Reading a nanobody interface with an EthD domain, mutation by mutation

A protein surface that mixes greasy and charged side chains poses an awkward chemical problem. A binder has to cover the nonpolar parts closely enough to displace water, yet any charge it buries along the way needs a new partner. The site considered here, on an EthD domain-containing protein from a Rhodospirillaceae bacterium, is such a mixture, built mostly from helices with contributions from strands and loops.

The target sequence: MLTLVFCLRRRPELSREEFQRYWRENHGPLMKSNMQAFDARKYQQWHTMGGPDADRIMYSRGGSDDYDGVAVVWWDDLAHFVAATGTDDGRVAGREMYKDELNFIDLENSPIFMTEVGYEATGVGGTDGADGAASL

The starting nanobody: EVKLVESGGGLVQPGGSLRLSCAASGSGVHHLPIGWYRQTPGKQRDLVADISPYGWTYYGDSVKGRFTISRDNTKNTVYLQMNSLKPEDTAVYYCYGLDVDDVIYWGQGTQVTVSS

All structures and outcomes here are computed, so each verdict on binding reflects a predicted interface and no measurement. Residues are numbered sequentially along each chain, without an antibody numbering scheme, and CDR1, CDR2 and CDR3 are the nanobody's variable loops. Mutations are always in the binder. Each mutant is compared with the parent sequence, meaning the best design so far. The first parent is the starting nanobody, which cannot be placed on the target with confidence.

Mutant 1. G28N/H30F is a poorer predicted binder than the parent sequence. Both mutations lie in CDR1, where a flexible glycine becomes a polar amide and a histidine becomes a nonpolar ring. Neither design has a reliable pose, so no contact explains the decline, and the two mutations cannot be judged separately.

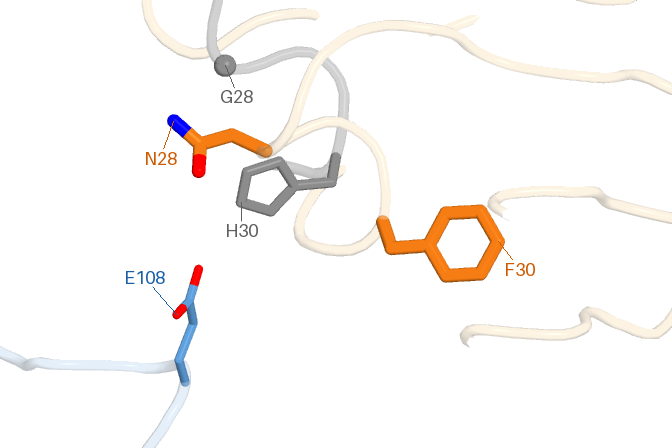
G28N/H30F near the target's Glu108, with old side chains in gray, new ones in orange and target residues in blue. The close-ups each come from a single predicted structure, whose polar contacts are dashed; the discussion ignores those that don't recur across predictions.

Mutant 2. L98S is computed to be unfavorable. It replaces a branched hydrocarbon in CDR3 with a short, polar side chain. Serine offers much less surface for packing than leucine, but with the complex still uncertain, that is only a possible cause.

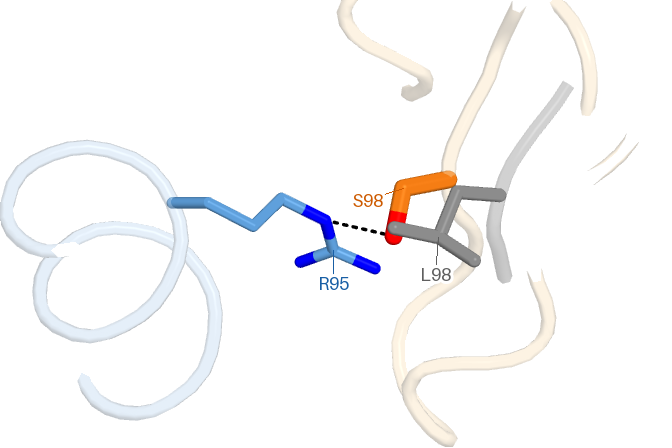
L98S beside Arg95 of the target.

Mutant 3. Y54F/Y58R gives a poorer predicted binder. Within CDR2, one tyrosine loses its hydroxyl and another gives way to a long, positively charged side chain. The docking remains unsettled, and either mutation could be responsible.

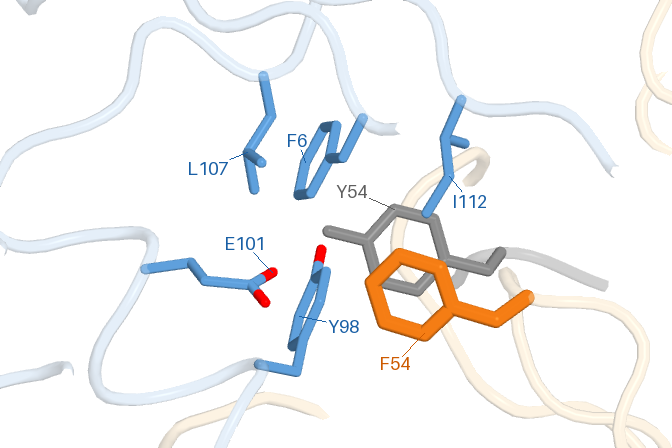
Y54F, shown with the target's Phe6, Tyr98, Glu101, Leu107 and Ile112.

Mutant 4. For L98G, the computed effect is unfavorable. Glycine removes this CDR3 side chain entirely and gives the backbone more freedom. There are no trustworthy contacts to compare, although the result agrees with L98S in suggesting that a very small residue is a poor fit here.

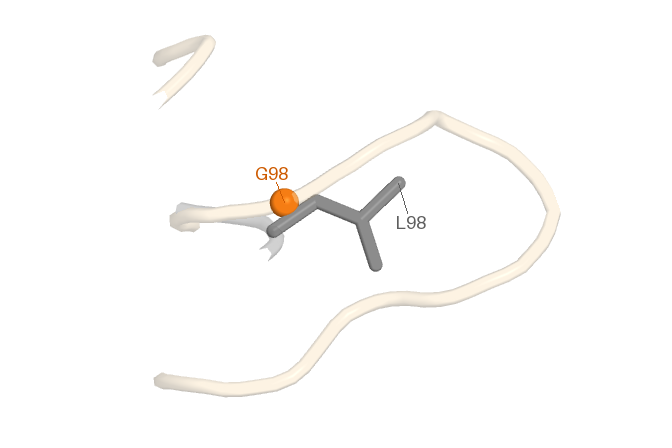
L98G, with the parent binder laid onto the mutant's pose and no target residue near enough to draw.

Mutant 5. D102N makes the nanobody a poorer predicted binder. Asparagine has almost the same shape as aspartate, so this CDR3 mutation mainly removes a negative charge. That charge may be useful, though neither model is dependable enough to identify a partner for it.

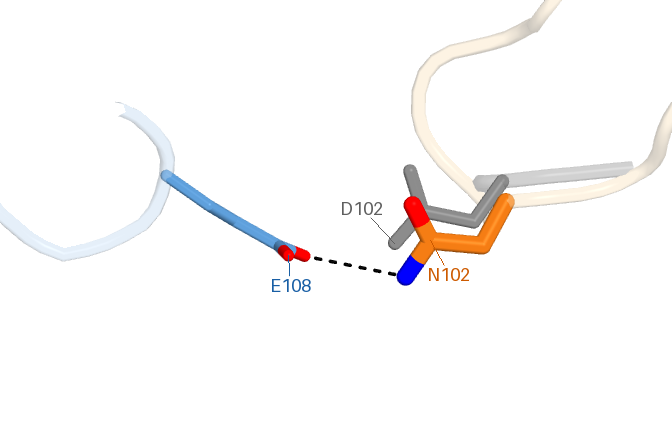
D102N and the target's Glu108, with the parent binder laid onto the mutant's pose.

Mutant 6. Y54F, now on its own, is computed to be unfavorable. The CDR2 ring stays and only its hydroxyl goes, which points to a role for that group, perhaps in hydrogen bonding. The uncertain poses cannot confirm this.

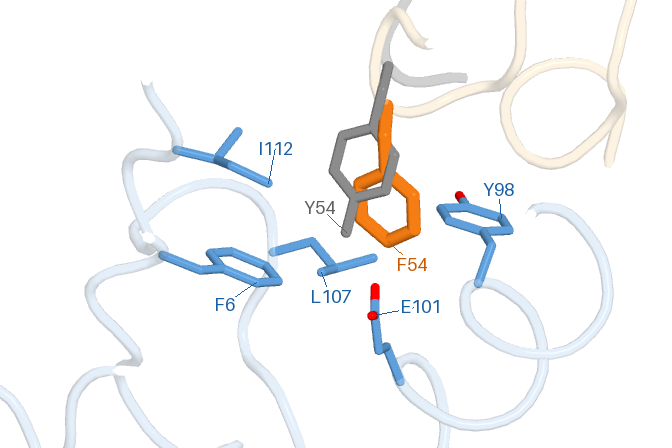
Y54F among target residues Phe6, Tyr98, Glu101, Leu107 and Ile112.

Mutant 7. With P53G/Y58W, the nanobody is a poorer predicted binder. CDR2 exchanges a rigid proline for a flexible glycine, and a tyrosine for a larger ring system. A looser loop or a crowded ring could each be costly, but no well-defined complex emerges to distinguish them.

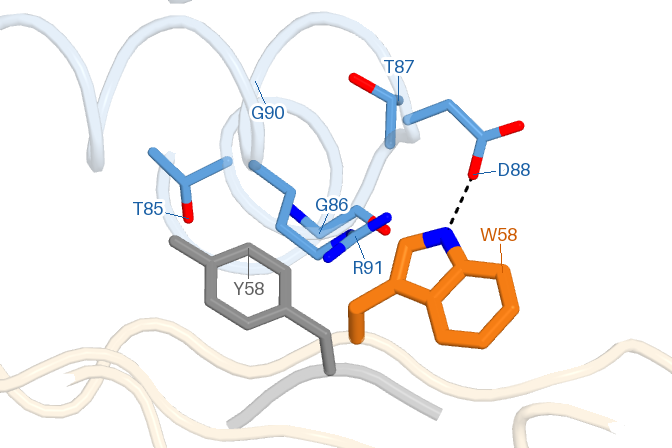
Y58W next to the target's Thr85, Gly86, Thr87, Asp88, Gly90 and Arg91.

Mutant 8. The pair Y58A/L98D is computed to be unfavorable. It cuts a CDR2 ring back to a methyl group and puts a carboxylate in place of the CDR3 leucine. Both mutations remove nonpolar surface, but the binder's placement stays doubtful and neither can be singled out.

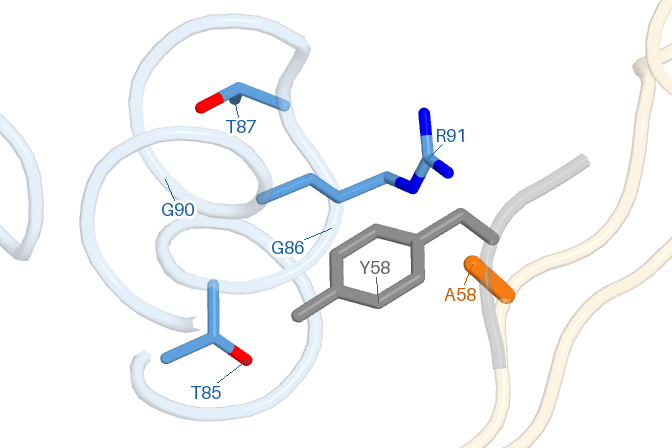
Y58A with Thr85, Gly86, Thr87, Gly90 and Arg91 of the target.

Mutant 9. W56V/Y58K yields a poorer predicted binder. Two aromatic residues leave CDR2 together, replaced by a small branched side chain and a flexible cation. With no credible pose on either side of the comparison, this says little about valine or lysine individually.

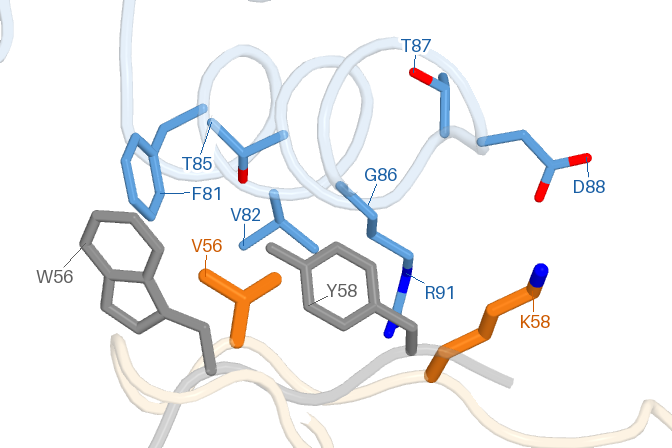
W56V/Y58K near target residues including Phe81, Thr85, Asp88 and Arg91.

Mutant 10. The single mutation Y58E is computed to be unfavorable. An acid replaces the CDR2 tyrosine, and again there are no reliable contacts to interpret. Every mutant lacking the binder's Tyr58 has fared worse, which suggests that tyrosine suits the position, although only this one isolates the change.

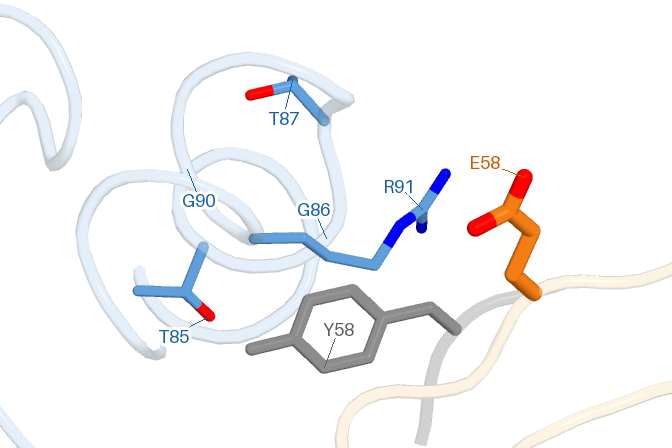
Y58E alongside the target's Thr85, Gly86, Thr87, Gly90 and Arg91.

Mutant 11. W56M is computed to be roughly neutral. Methionine keeps this CDR2 position nonpolar while being slimmer and more flexible than tryptophan. The large ring system appears dispensable, but the pose is still unresolved, and the starting nanobody remains the parent sequence.

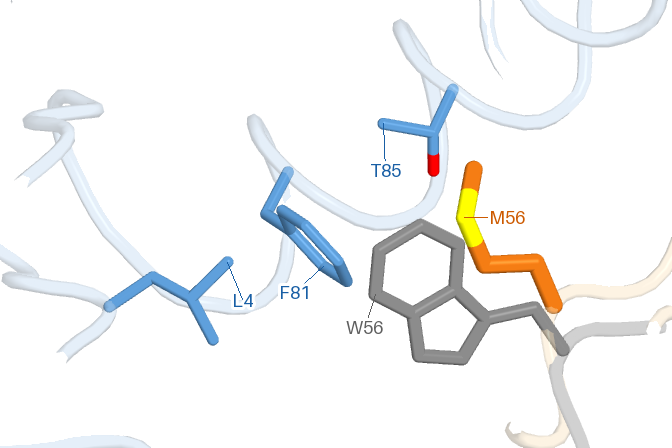
W56M with the target's Leu4, Phe81 and Thr85.

Mutant 12. W56F is a far better predicted binder, and a confident complex appears for the first time. The binder's Phe56 nestles against the target's Leu4, on a strand, and its helical Phe81 and Thr85. A plausible reading is that this largely nonpolar patch suits a compact, flat ring: tryptophan may be too bulky, while methionine and valine lack the shape. W56F is carried forward as the parent sequence.

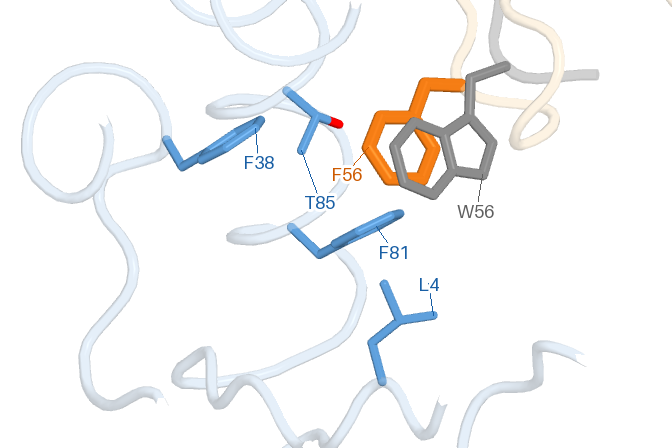
W56F amid Leu4, Phe38, Phe81 and Thr85 of the target.

Mutant 13. P33D is computed to be favorable. In the parent, Pro33 of CDR1 rests against the target's Arg95. The aspartate only grazes that arginine, and the binder's His31 also loses its contact with the target's Leu107, so closer packing does not explain the gain. Placing a negative charge near a positive one may help, although no salt bridge forms between them in this model. The parent sequence now carries P33D/W56F.

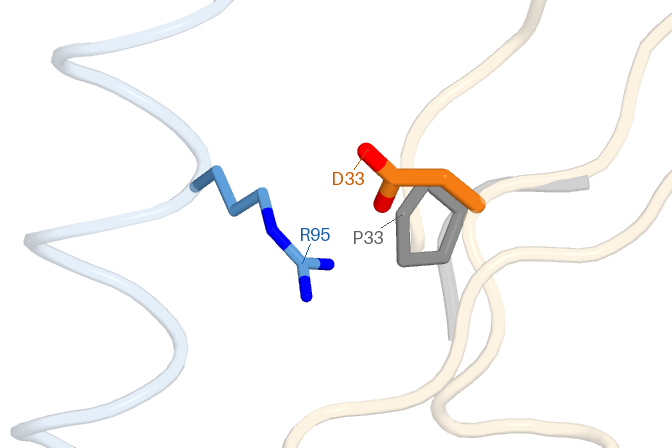
P33D and the target's Arg95.

Mutant 14. D50E/T57L produces a better predicted binder. In CDR2, Asp50 both lies against the target's Arg91 and forms a salt bridge with it; the longer Glu50 keeps the bridge without the packing. The binder's Leu57, like the threonine before it, only brushes the target's Thr85 and Gly86. Elsewhere, the binder's Tyr54 gains contact with the target's Phe6, while the binder's Tyr96 loses a hydrogen bond to the target's Arg91. The interface may have settled a little differently, but neither mutation can take the credit alone. Both join the parent sequence.

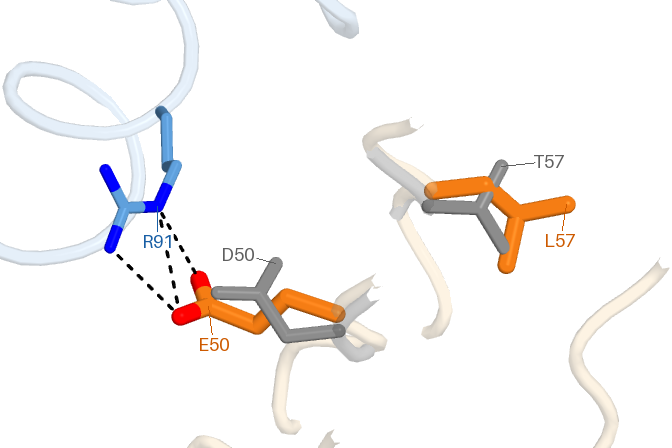
D50E/T57L, drawn with Arg91 of the target.

Mutant 15. V100G/D102R is computed to be strongly unfavorable. In the parent's CDR3, Val100 sits against the target's Tyr98 and Leu102, and Asp102 forms salt bridges with the target's Arg95 and Lys99. The mutant no longer docks convincingly. Glycine removes the nonpolar contact, and arginine presumably turns attraction into repulsion. Their shares of the loss are unknown, though the earlier D102N result also argues for keeping the acid.

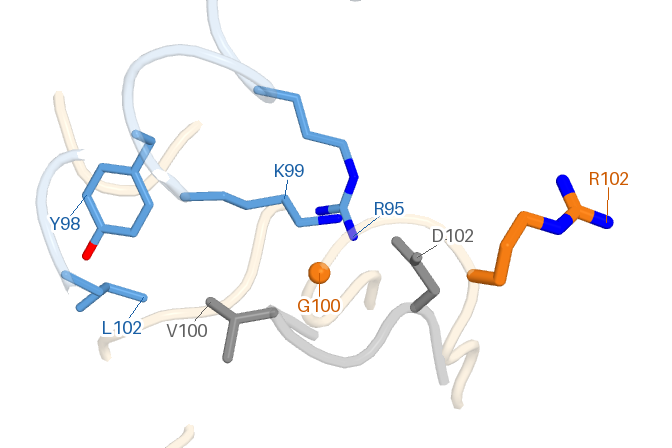
V100G/D102R laid onto the parent's pose, with the target's Arg95, Tyr98, Lys99 and Leu102.

Mutant 16. H31R is about as good a predicted binder as the parent sequence. His31 in CDR1 touches the target's Tyr98 and hydrogen-bonds to it. Arginine gives up that bond, keeps the packing and extends to the target's Leu102, while the binder's His30 gains a hydrogen bond to the target's Glu108. The gains and losses seem to cancel, and histidine is retained.

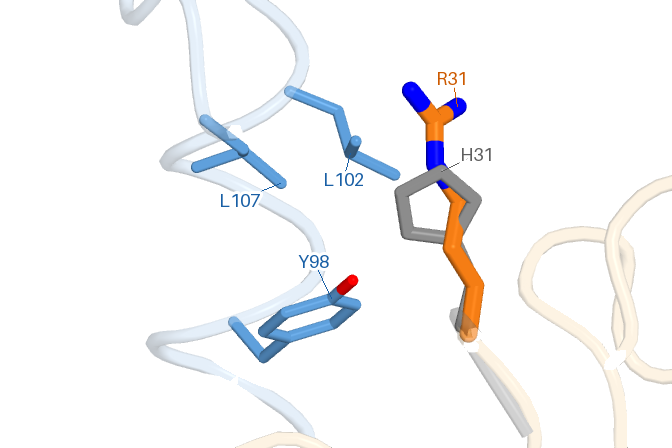
H31R near the target's Tyr98, Leu102 and Leu107.

Mutant 17. L98Q makes little computed difference. The binder's Leu98 in CDR3 leans on the target's Arg95, and glutamine does the same. Since serine and glycine were unfavorable, side-chain length may matter more here than strict hydrophobicity, though they were tried in an earlier parent with an uncertain pose. Leucine stays.

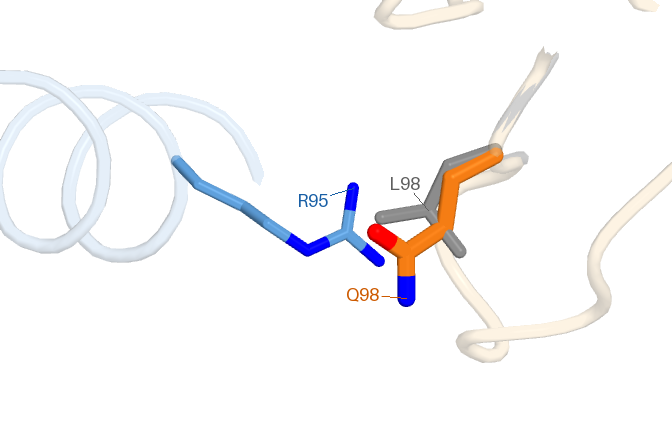
L98Q beside the target's Arg95.

Mutant 18. P53F is a far poorer predicted binder. Pro53 in CDR2 fits against the target's Tyr98, and with phenylalanine in its place the complex can no longer be modelled with confidence. The larger ring may not fit, or the loop may need proline's constraint to position the neighboring Tyr54 and Phe56. The second idea would also suit the earlier decline with P53G/Y58W. The parent sequence is kept.

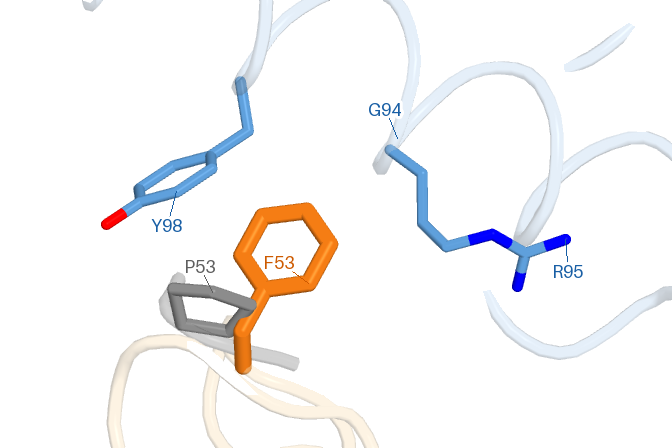
P53F with Gly94, Arg95 and Tyr98 of the target.

The best design overall is mutant 14, which carries P33D/D50E/W56F/T57L. It is a far better predicted binder than the starting nanobody, and its modelled interface is confident.

The final sequence: EVKLVESGGGLVQPGGSLRLSCAASGSGVHHLDIGWYRQTPGKQRDLVAEISPYGFLYYGDSVKGRFTISRDNTKNTVYLQMNSLKPEDTAVYYCYGLDVDDVIYWGQGTQVTVSS

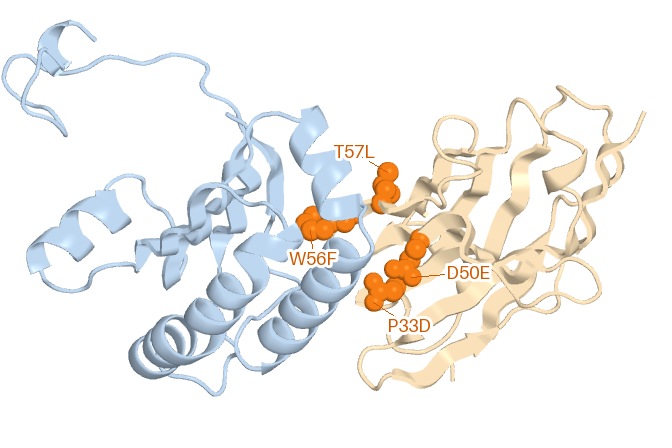
The whole final complex, with the target in pale blue, the binder in pale orange and the side chains that differ from the start as orange spheres.

For this target, the predictions favor a binder that presents well-fitted rings from CDR2. Phenylalanine at position 56, the source of the largest gain, covers the target's Leu4, Phe81 and Thr85. The binder's Tyr54 contacts the target's Phe6, Gly94, Tyr98, Glu101 and Ile112, and hydrogen-bonds to Glu101 and the backbone of Tyr98, which may explain why its hydroxyl matters. The binder's Tyr58 lies along the target's Gly86, Thr87, Asp88 and Arg91, with a hydrogen bond to Asp88.

The predictions also favor acids opposite the target's basic residues. In the final model, the binder's Glu50 forms a salt bridge with Arg91, its Asp102 with Arg95 and Lys99, and its Asp33, only loosely in touch when introduced, with Arg95. Packing surrounds these charges: the framework's Leu47 meets the target's Arg91, and the binder's Leu98 meets the target's Arg95, which also hydrogen-bonds to the backbone of the binder's Asp99. The target's Tyr98 is flanked by the binder's His31, Pro53 and Val100.

Binder positions 31 and 98 have some latitude, accepting arginine and glutamine respectively with little predicted change. The computed outcomes argue against tryptophan or methionine in place of Phe56, a bulky ring in place of Pro53, losing the hydroxyl of Tyr54, replacing Tyr58, shrinking Leu98 to serine or glycine, and giving up the negative charge of Asp102.